Scientist: The target is a lysozyme inhibitor LprI family protein from an unclassified Microcoleus: MNYMQLRKVLYNVGFSVLAVISFNQIAIAINYNTFSGFLTAQQPNCSKPITDRELRICSQLHYDRENSKLNRVYNQLQQQLPNNRKQQLIESQKLWIAFRDAHCDFRRSRVAGGTADPIIYYGCLAQLTKLRASELTGYTQNQIPVPISPNLEIPDRKLNQIYQQLMGKIEPKYQDKLRLVHRAWIPFRDANCEFESSQAGTSREFCRVRMTEQQGDRLTELGEMFF

The starting design is an 89-residue minibinder: DDKMKRRMRVWLKDFAPDQYEDWLRENGDDDDDDDDDDDFDDFVDAFMDALSSGSSSSDSPIGAQATDPMKRLMRELFGDDFDDFLRRR

Co-folded model of the target and the binder:
């Protein structure tokens, strides 16, 4: 196990699969809300932040809270599963992290280097992490959302249309990042739906439809951010 | 200003989750499910009103001292469209 990599991820980025997988039994109870000693020494009022720095610190603290919730439910779910399903969940979670990071790197890209950049980035990470924690909670309770559409026909066509429209609207420097989002999303979708297909009350197809609807909604939102 | 509201809605999900939660505690119905999109739309309206009025009431999602920093960030996000929004309001 890569202990030195785990430690660096927790203090520098805090988003890697290694932090979730390697850290789940030992370091989750470590002080995740103090990833920076400076944050514990000066805690801003996050309901009424005043400065750009306070906004950035508060966005990071928000992400840290959501990440802690995800780690707790991930560990709970892992303990419930037989070994073959544990491996499927590990693979799904690794690919989810790659997708989350690619998506949020794209979402921040128009403000890259500006004051809003880290605020948008941590906010994006927090929202996807909150969603993932809710999904994993659903697996622990066998409460899995049913997709709106009955099959892939319309959601798949809508996702492709939204993707092509967004690709055509954005400058070339953003196009590469959007391609990375799509390339990260596909294997995540497949691995997550492989994992989910063993749960009662769902199926591989229900999972694929639901995830395609969600990705369509996410790309529609991204279109509003670039114009 | 439906376009600006759609843009603001998208950015505020990332930008102001703590302000939304605080606003909900003051302005939300205790019987709500907390996943009601109408509450977030009301928050977006309140946020936009606070930016355009230049002042805050006790139930504003933006503290009085935070209005100028927030406007700077909104200009970074929306450029001239934000200034146009302020002039129209």
């Amino acid at each position: 196990m890569n202990y030195m990599q785990l430690r660096k991820v927790l203090y520098n980025v805090g988003f890697s699969v290694l932090a979730v997988i390697s850290f789940n039994q030992i370091a989750i109870a470590i002080n995740y809300n103090t990833f920076s000693g400076f944050l514990t020494a000066q805690q801003p009022n996050c309901s009424k932040p005043i400065t750009d720095r306070e906004l950035r610190i508060c966005s990071q603290l928000h992400y840290d809270r959501e990440n802690s919730k995800l780690n707790r439910v991930y560990n709970q779910l892992q303990q419930q599963l037989p070994n073959n399903r544990k491996q499927q969940l590990i693979e799904s979670q690794k690919l989810w992290i790659a997708f989350r990071d690619a998506h949020c790197d794209f979402r921040r890209s128009r403000v890259a280097g500006g004051t809003a950049d880290p605020i948008i980035y941590y906010g994006c990470l927090a929202q996807l992490t909150k969603l993932r924690a809710s999904e994993l909670t659903g697996y622990t309770q066998n409460q899995i959302p049913v997709p709106i559409s009955p099959n892939l026909e319309i959601p798949d066509r809508k996702l492709n249309q939204i993707y092509q429209q967004l690709m055509g609207k954005i400058e070339p420097k953003y196009q590469d990042k959007l391609r990375l989002v799509h390339r990260a999303w596909i294997p995540f979708r497949d691995a997550n739906c492989e994992f989910e297909s063993s749960q009662a009350g769902t199926s591989r197809e229900f999972c694929r439809v639901r995830m395609t609807e969600q990705q369509g909604d996410r790309l529609t939102e991204l279109g509003e951010m670039f114009f | 200003d439906d376009k600006m509201k759609r843009r603001m809605r998208v950015w505020l999900k990332d930008f102001a989750p703590d302000q939304y939660e605080d606003w909900l505690r003051e302005n939300g119905d205790d019987d709500d499910d907390d996943d009601d999109d109408d509450d977030f739309d009301d928050f977006v309206d309140a946020f936009m009103d606070a930016l355009s009025s230049g002042s805050s009431s006790s139930d504003s999602p933006i503290g009085a001292q935070a209005t100028d920093p927030m406007k700077r960030l909104m200009r970074e996000l929306f450029g001239d469209d934000f200034d146009d929004f302020l002039r129209r309001r």

How does it sit?

Colleague: All structures and outcomes here are computed, not measured. The binder's first helix runs from the target's Glu224 and Met225, past Arg107 and Ile120, to the loop around Cys46. Its third helix meets the target's Ile50, Leu55, Thr115 and Ala116.

Scientist: What happens with leucine in place of the binder's Pro69 and alanine in place of Leu77?

Colleague: Predicted binding is improved, so this becomes the template, the design we build on. In the third helix, proline touches the target's Ile50, while leucine also reaches Thr51 and Asp52. Ala77 gives up contact with target Ile120 and a backbone hydrogen bond to Arg110. Neither mutation can be credited alone.

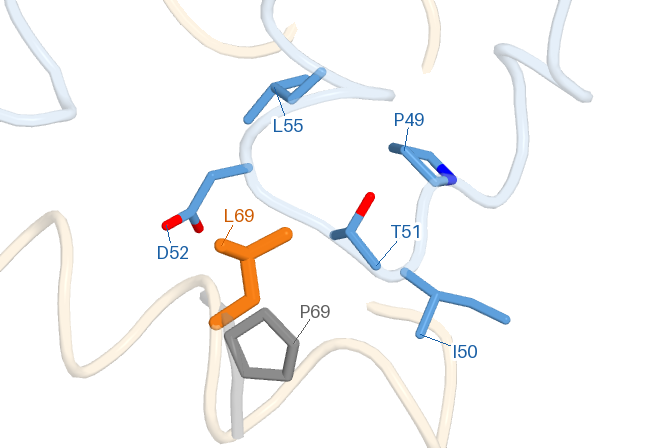
Leucine in place of Pro69 near target Ile50, Thr51 and Asp52, with the old side chain gray, the new orange and target residues blue. Only one of the repeated predictions is pictured each time, with dashes for its possible hydrogen bonds; the text counts only contacts that most of the models share.

Scientist: And threonine in place of Val10?

Colleague: The calculation strongly disfavors it. This first-helix position gains a hydrogen bond to target Glu221 but loses Glu224 and a backbone hydrogen bond to Arg107. The binder's Trp11 also leaves target Val111 and Met225, so the cost may lie in disturbed neighbors.

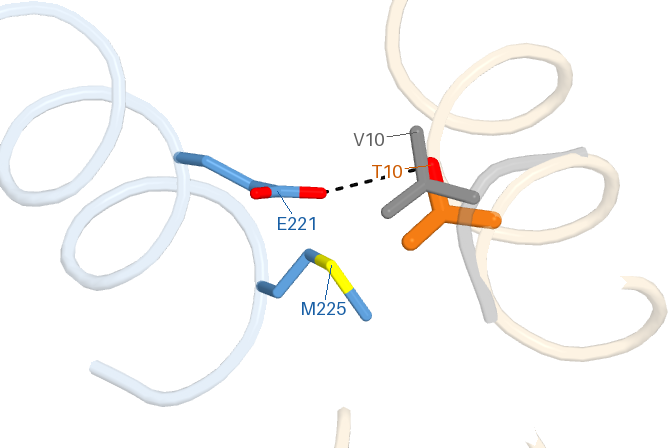
Threonine in place of Val10, with target Glu221 and Met225.

Scientist: Lysine in place of Leu69, with glutamate in place of Leu73?

Colleague: Predicted binding is reduced. Lys69 forms a salt bridge with target Asp52, but the binder's Arg72 loses its own. Glu73 keeps target Ala116 and drops Thr115. Charges may suit these positions less than leucine does.

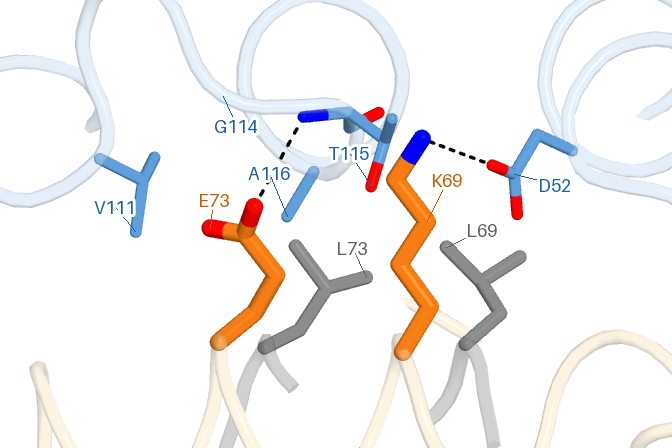
Lysine in place of Leu69 and glutamate in place of Leu73, with target Asp52, Thr115 and Ala116.

Scientist: What about glutamine in place of Asp14 and threonine in place of Leu73?

Colleague: By the model, that is far less likely to bind. Asp14, in the first helix, forms a salt bridge with target Arg107; neutral glutamine offers it only a hydrogen bond. The shorter Thr73 hardly reaches target Thr115 and Ala116. Either loss could matter.

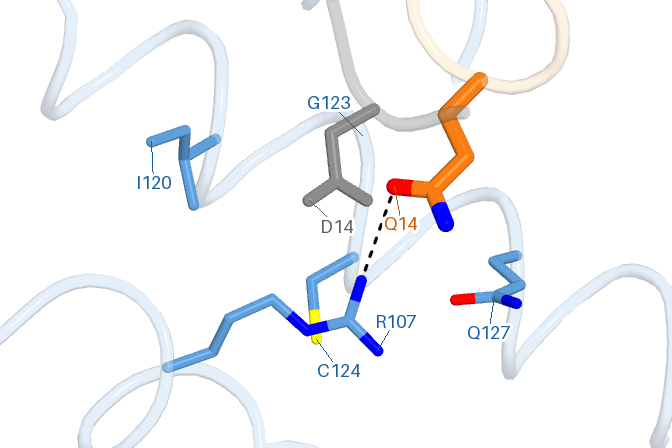
Glutamine in place of Asp14, with target Arg107 and Gln127.

Scientist: Asparagine in place of Trp11, plus valine in place of Gln19?

Colleague: Predicted binding falls sharply. Tryptophan lies against the target's hydrophobic Val111, Ile120 and Met225, a patch that small, polar asparagine probably cannot cover. Further along the first helix, Val19 touches target Ser47 but loses glutamine's hydrogen bond to the Cys46 backbone.

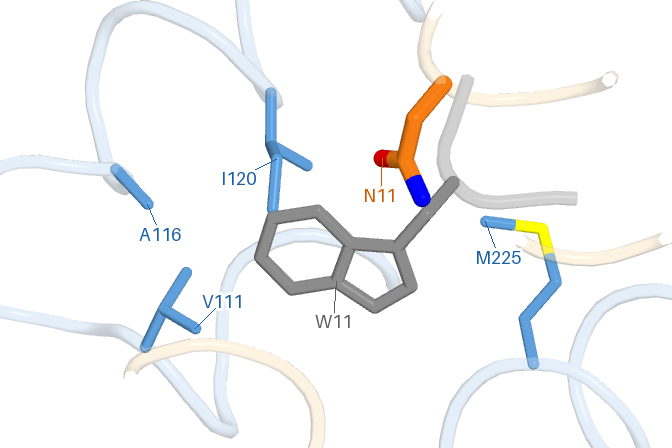
Asparagine in place of Trp11, with target Val111, Ile120 and Met225.

Scientist: How does glutamate in place of Asp14 fare?

Colleague: It is favored by the calculation and joins the template. It keeps the salt bridge to target Arg107 and contact with Gly123, shedding aspartate's other contacts, while the binder's Lys13 gains a backbone hydrogen bond to target Gln127. The longer acid may let the helix settle better.

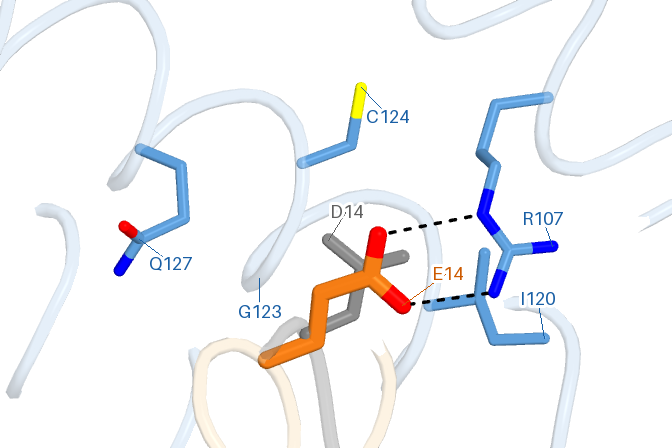
Glutamate in place of Asp14, with target Arg107, Gly123 and Gln127.

Scientist: Tyrosine in place of Gln19 and alanine in place of Leu69?

Colleague: This step reduces predicted binding. Tyrosine rests against target Ser47 and Pro49 without the hydrogen bond to Cys46. Alanine keeps target Thr51 but seems too short for Asp52 and Leu55.

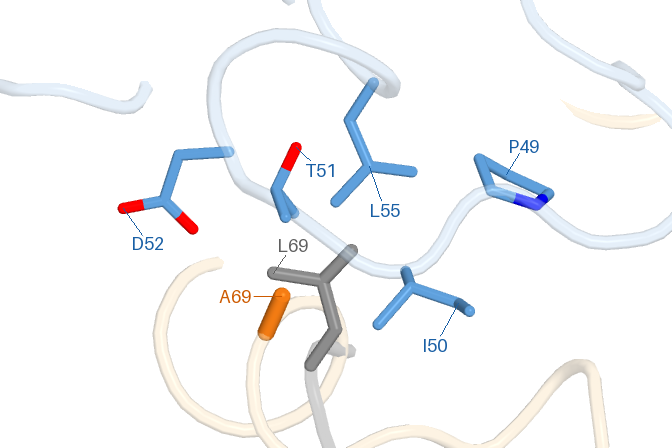
Alanine in place of Leu69, with target Thr51, Asp52 and Leu55.

Scientist: And glutamine in place of Ala66?

Colleague: Predicted binding is essentially unchanged, so the template stays. This third-helix alanine only grazes target Pro49, whereas glutamine reaches Lys48. The binder's Gln19 loses its hydrogen bond to target Cys46, perhaps offsetting that gain.

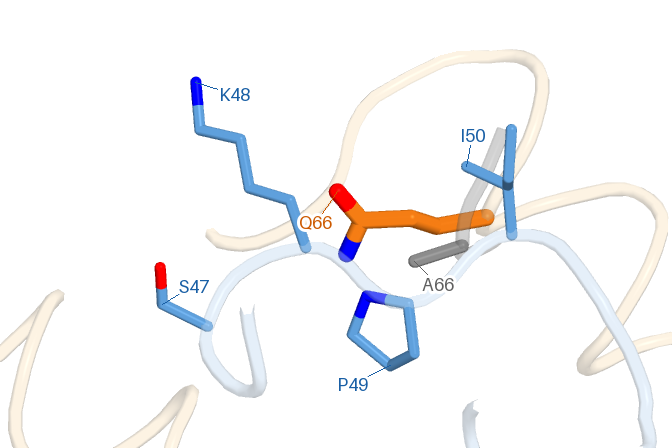
Glutamine in place of Ala66, with target Lys48 and Pro49.

Scientist: What if threonine in place of Val10 accompanies glutamine in place of Ala66?

Colleague: The calculation has no real preference, and neither is kept. Threonine retains valine's contacts with target Glu221 and Met225 and hydrogen-bonds to Glu221, while Gln66 again meets target Lys48. Threonine's earlier penalty apparently depends on its surroundings.

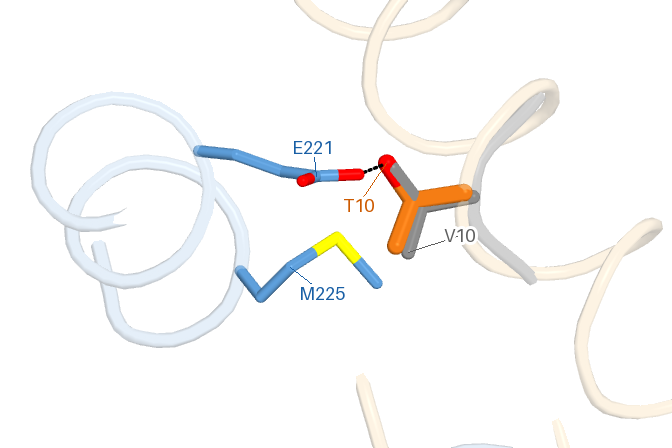
Threonine in place of Val10, with target Glu221 and Met225.

Scientist: Leucine in place of Lys13?

Colleague: The model makes it less likely to bind. The backbone hydrogen bond to target Gln127 survives, but lysine's packing there goes. The binder shifts, and its Arg7 loses hydrogen bonds to target Glu224 and Phe227, which may explain the cost.

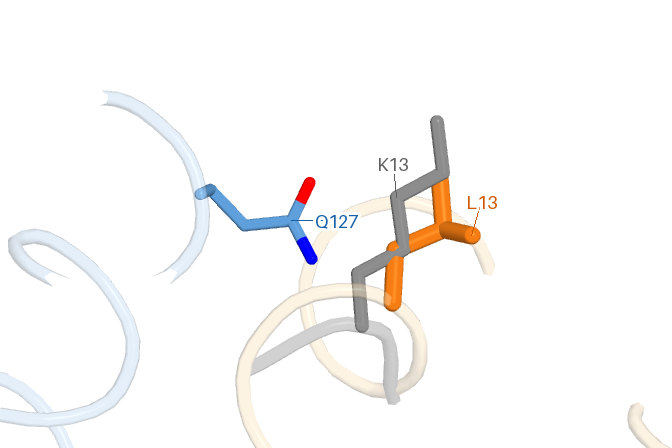
Leucine in place of Lys13, with target Gln127.

Scientist: Leucine in place of Phe15?

Colleague: Predicted binding stays about level, and the template stands. Both side chains reach from the first helix to target Ile119 and Ile120, suggesting that an aromatic ring is unnecessary.

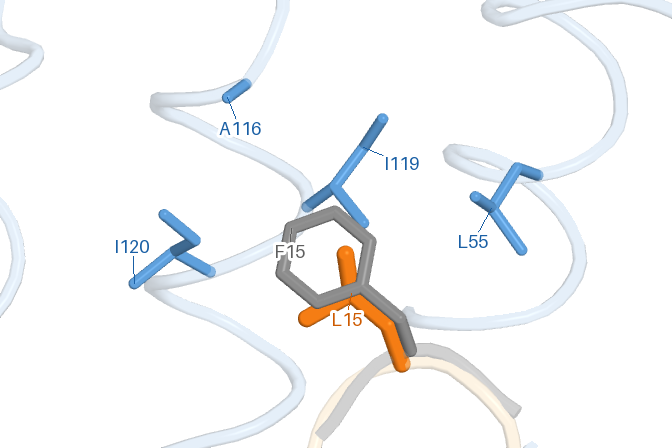
Leucine in place of Phe15, with target Ile119 and Ile120.

Scientist: What does arginine in place of Glu14 do?

Colleague: It is heavily disfavored by the calculation. The salt bridge to target Arg107 gives way to neighboring positive charges, which presumably repel. The binder shifts, and a new salt bridge to target Glu221 does not appear to compensate.

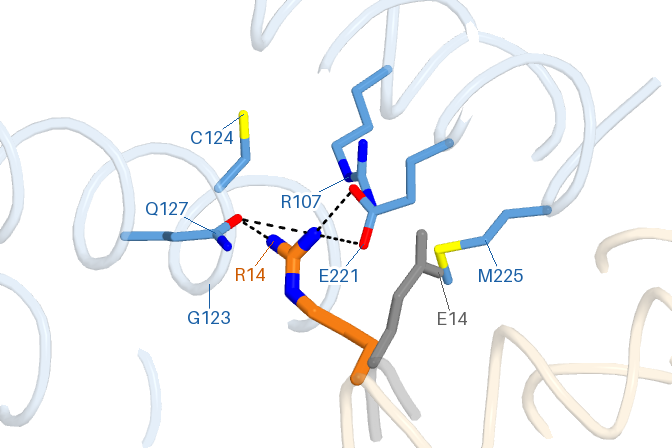
Arginine in place of Glu14, with target Arg107, Gln127 and Glu221.

Scientist: Glutamine in place of Arg7, with threonine in place of Phe15?

Colleague: Predicted binding hardly moves, and neither is adopted. Gln7 keeps the hydrogen bond to the target's Glu224 backbone but not Phe227's, while Thr15 holds target Ile119 and loses Ile120. New contacts nearby, such as binder Leu73 with target Ile119, may compensate.

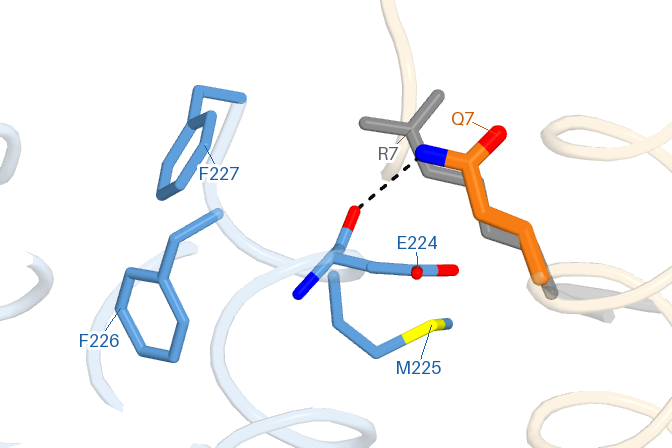
Glutamine in place of Arg7, with target Glu224, Met225 and Phe227.

Scientist: Valine in place of Ala66 and glutamate in place of Leu73?

Colleague: Predicted binding is greatly reduced. Valine meets target Pro49 more fully than alanine, but Glu73 leaves target Thr115 and Ala116 and finds no stable partner. Each step replacing Leu73 suggests leucine is useful there, though none isolates it.

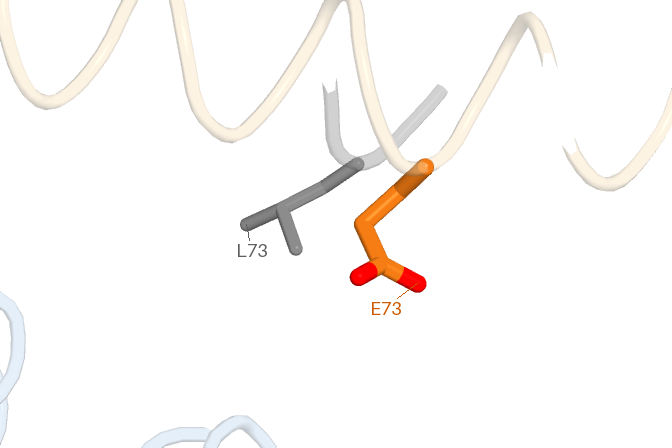
Glutamate in place of Leu73, with no target residue near enough to draw.

Scientist: And arginine in place of Glu76?

Colleague: The calculation disfavors it. This third-helix glutamate hydrogen-bonds to the backbone of target Thr115 and Ala116, probably accepting from their amide groups. Arginine's side chain is a donor, and it makes no lasting contact.

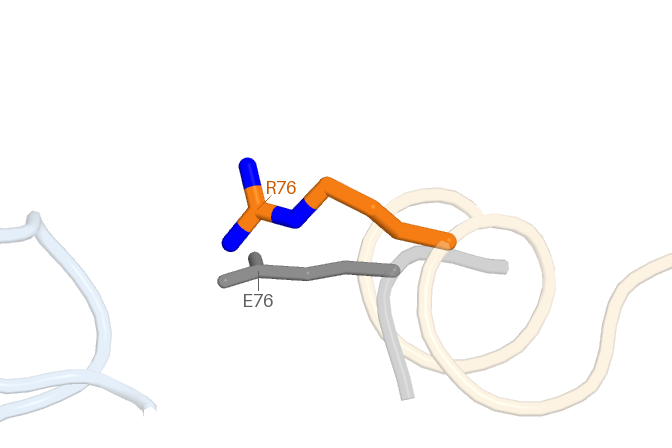
Arginine in place of Glu76, with no target residue near enough to draw.

Scientist: Threonine in place of Val10, together with leucine in place of Phe15?

Colleague: By the model, this is more likely to bind, and both enter the template. Thr10 adds its hydrogen bond to target Glu221, Leu15 preserves contact with target Ile119 and Ile120, and binder Gln65 gains target Ile50. Neither mutation helps in its earlier steps, and the contacts don't explain why the pair does.

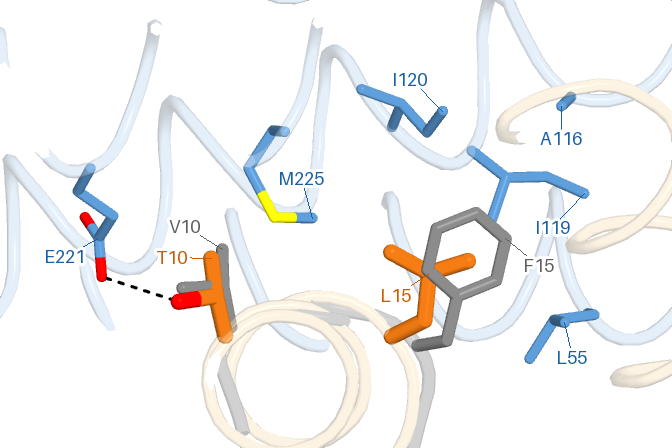
Threonine in place of Val10 and leucine in place of Phe15, with target Ile119, Ile120, Glu221 and Met225.

Scientist: Lysine in place of Ala66 and tyrosine in place of Arg72?

Colleague: Predicted binding drops steeply. In the template's third helix, Ala66 touches target Pro49 and Arg72 has no stable partner. The variant cannot be placed reliably on the target, so contacts offer no explanation.

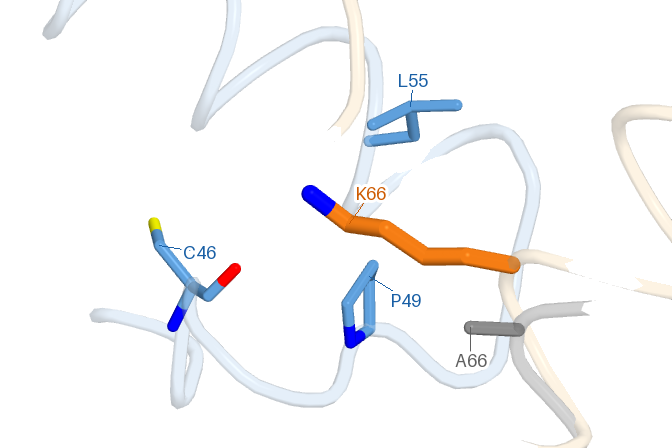
Lysine in place of Ala66, laid onto the template's pose, with target Cys46, Pro49 and Leu55.

Scientist: Which design comes out best?

Colleague: The one carrying Thr10, Glu14, Leu15, Leu69 and Ala77. Its interface is confidently modelled, and its predicted binding is far better than the start's: DDKMKRRMRTWLKELAPDQYEDWLRENGDDDDDDDDDDDFDDFVDAFMDALSSGSSSSDSPIGAQATDLMKRLMREAFGDDFDDFLRRR

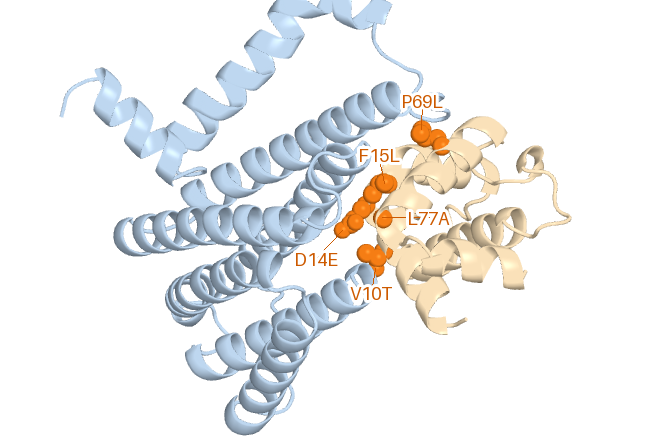
The final complex, with the target pale blue, the binder pale orange and side chains that differ from the start as orange spheres.

Scientist: So what does this target want from a binder?

Colleague: On the first helix, the predictions favor an acid at 14, preferably glutamate, facing target Arg107. They favor tryptophan at 11 against target Ile120 and Met225, though that rests on a paired mutation, and lysine over leucine at 13 beside target Gln127. Threonine at 10, bonding to target Glu221, is favored only alongside leucine at 15, against target Ile119 and Ile120.

On the third helix, they favor glutamate at 76 for the target's Thr115 and Ala116 backbone. Paired mutations point to leucine at 73 against those same residues, and at 69 against target Thr51, Asp52 and Leu55. The predictions argue against arginine at 14 or 76 and, less directly, against small or charged replacements for those two leucines.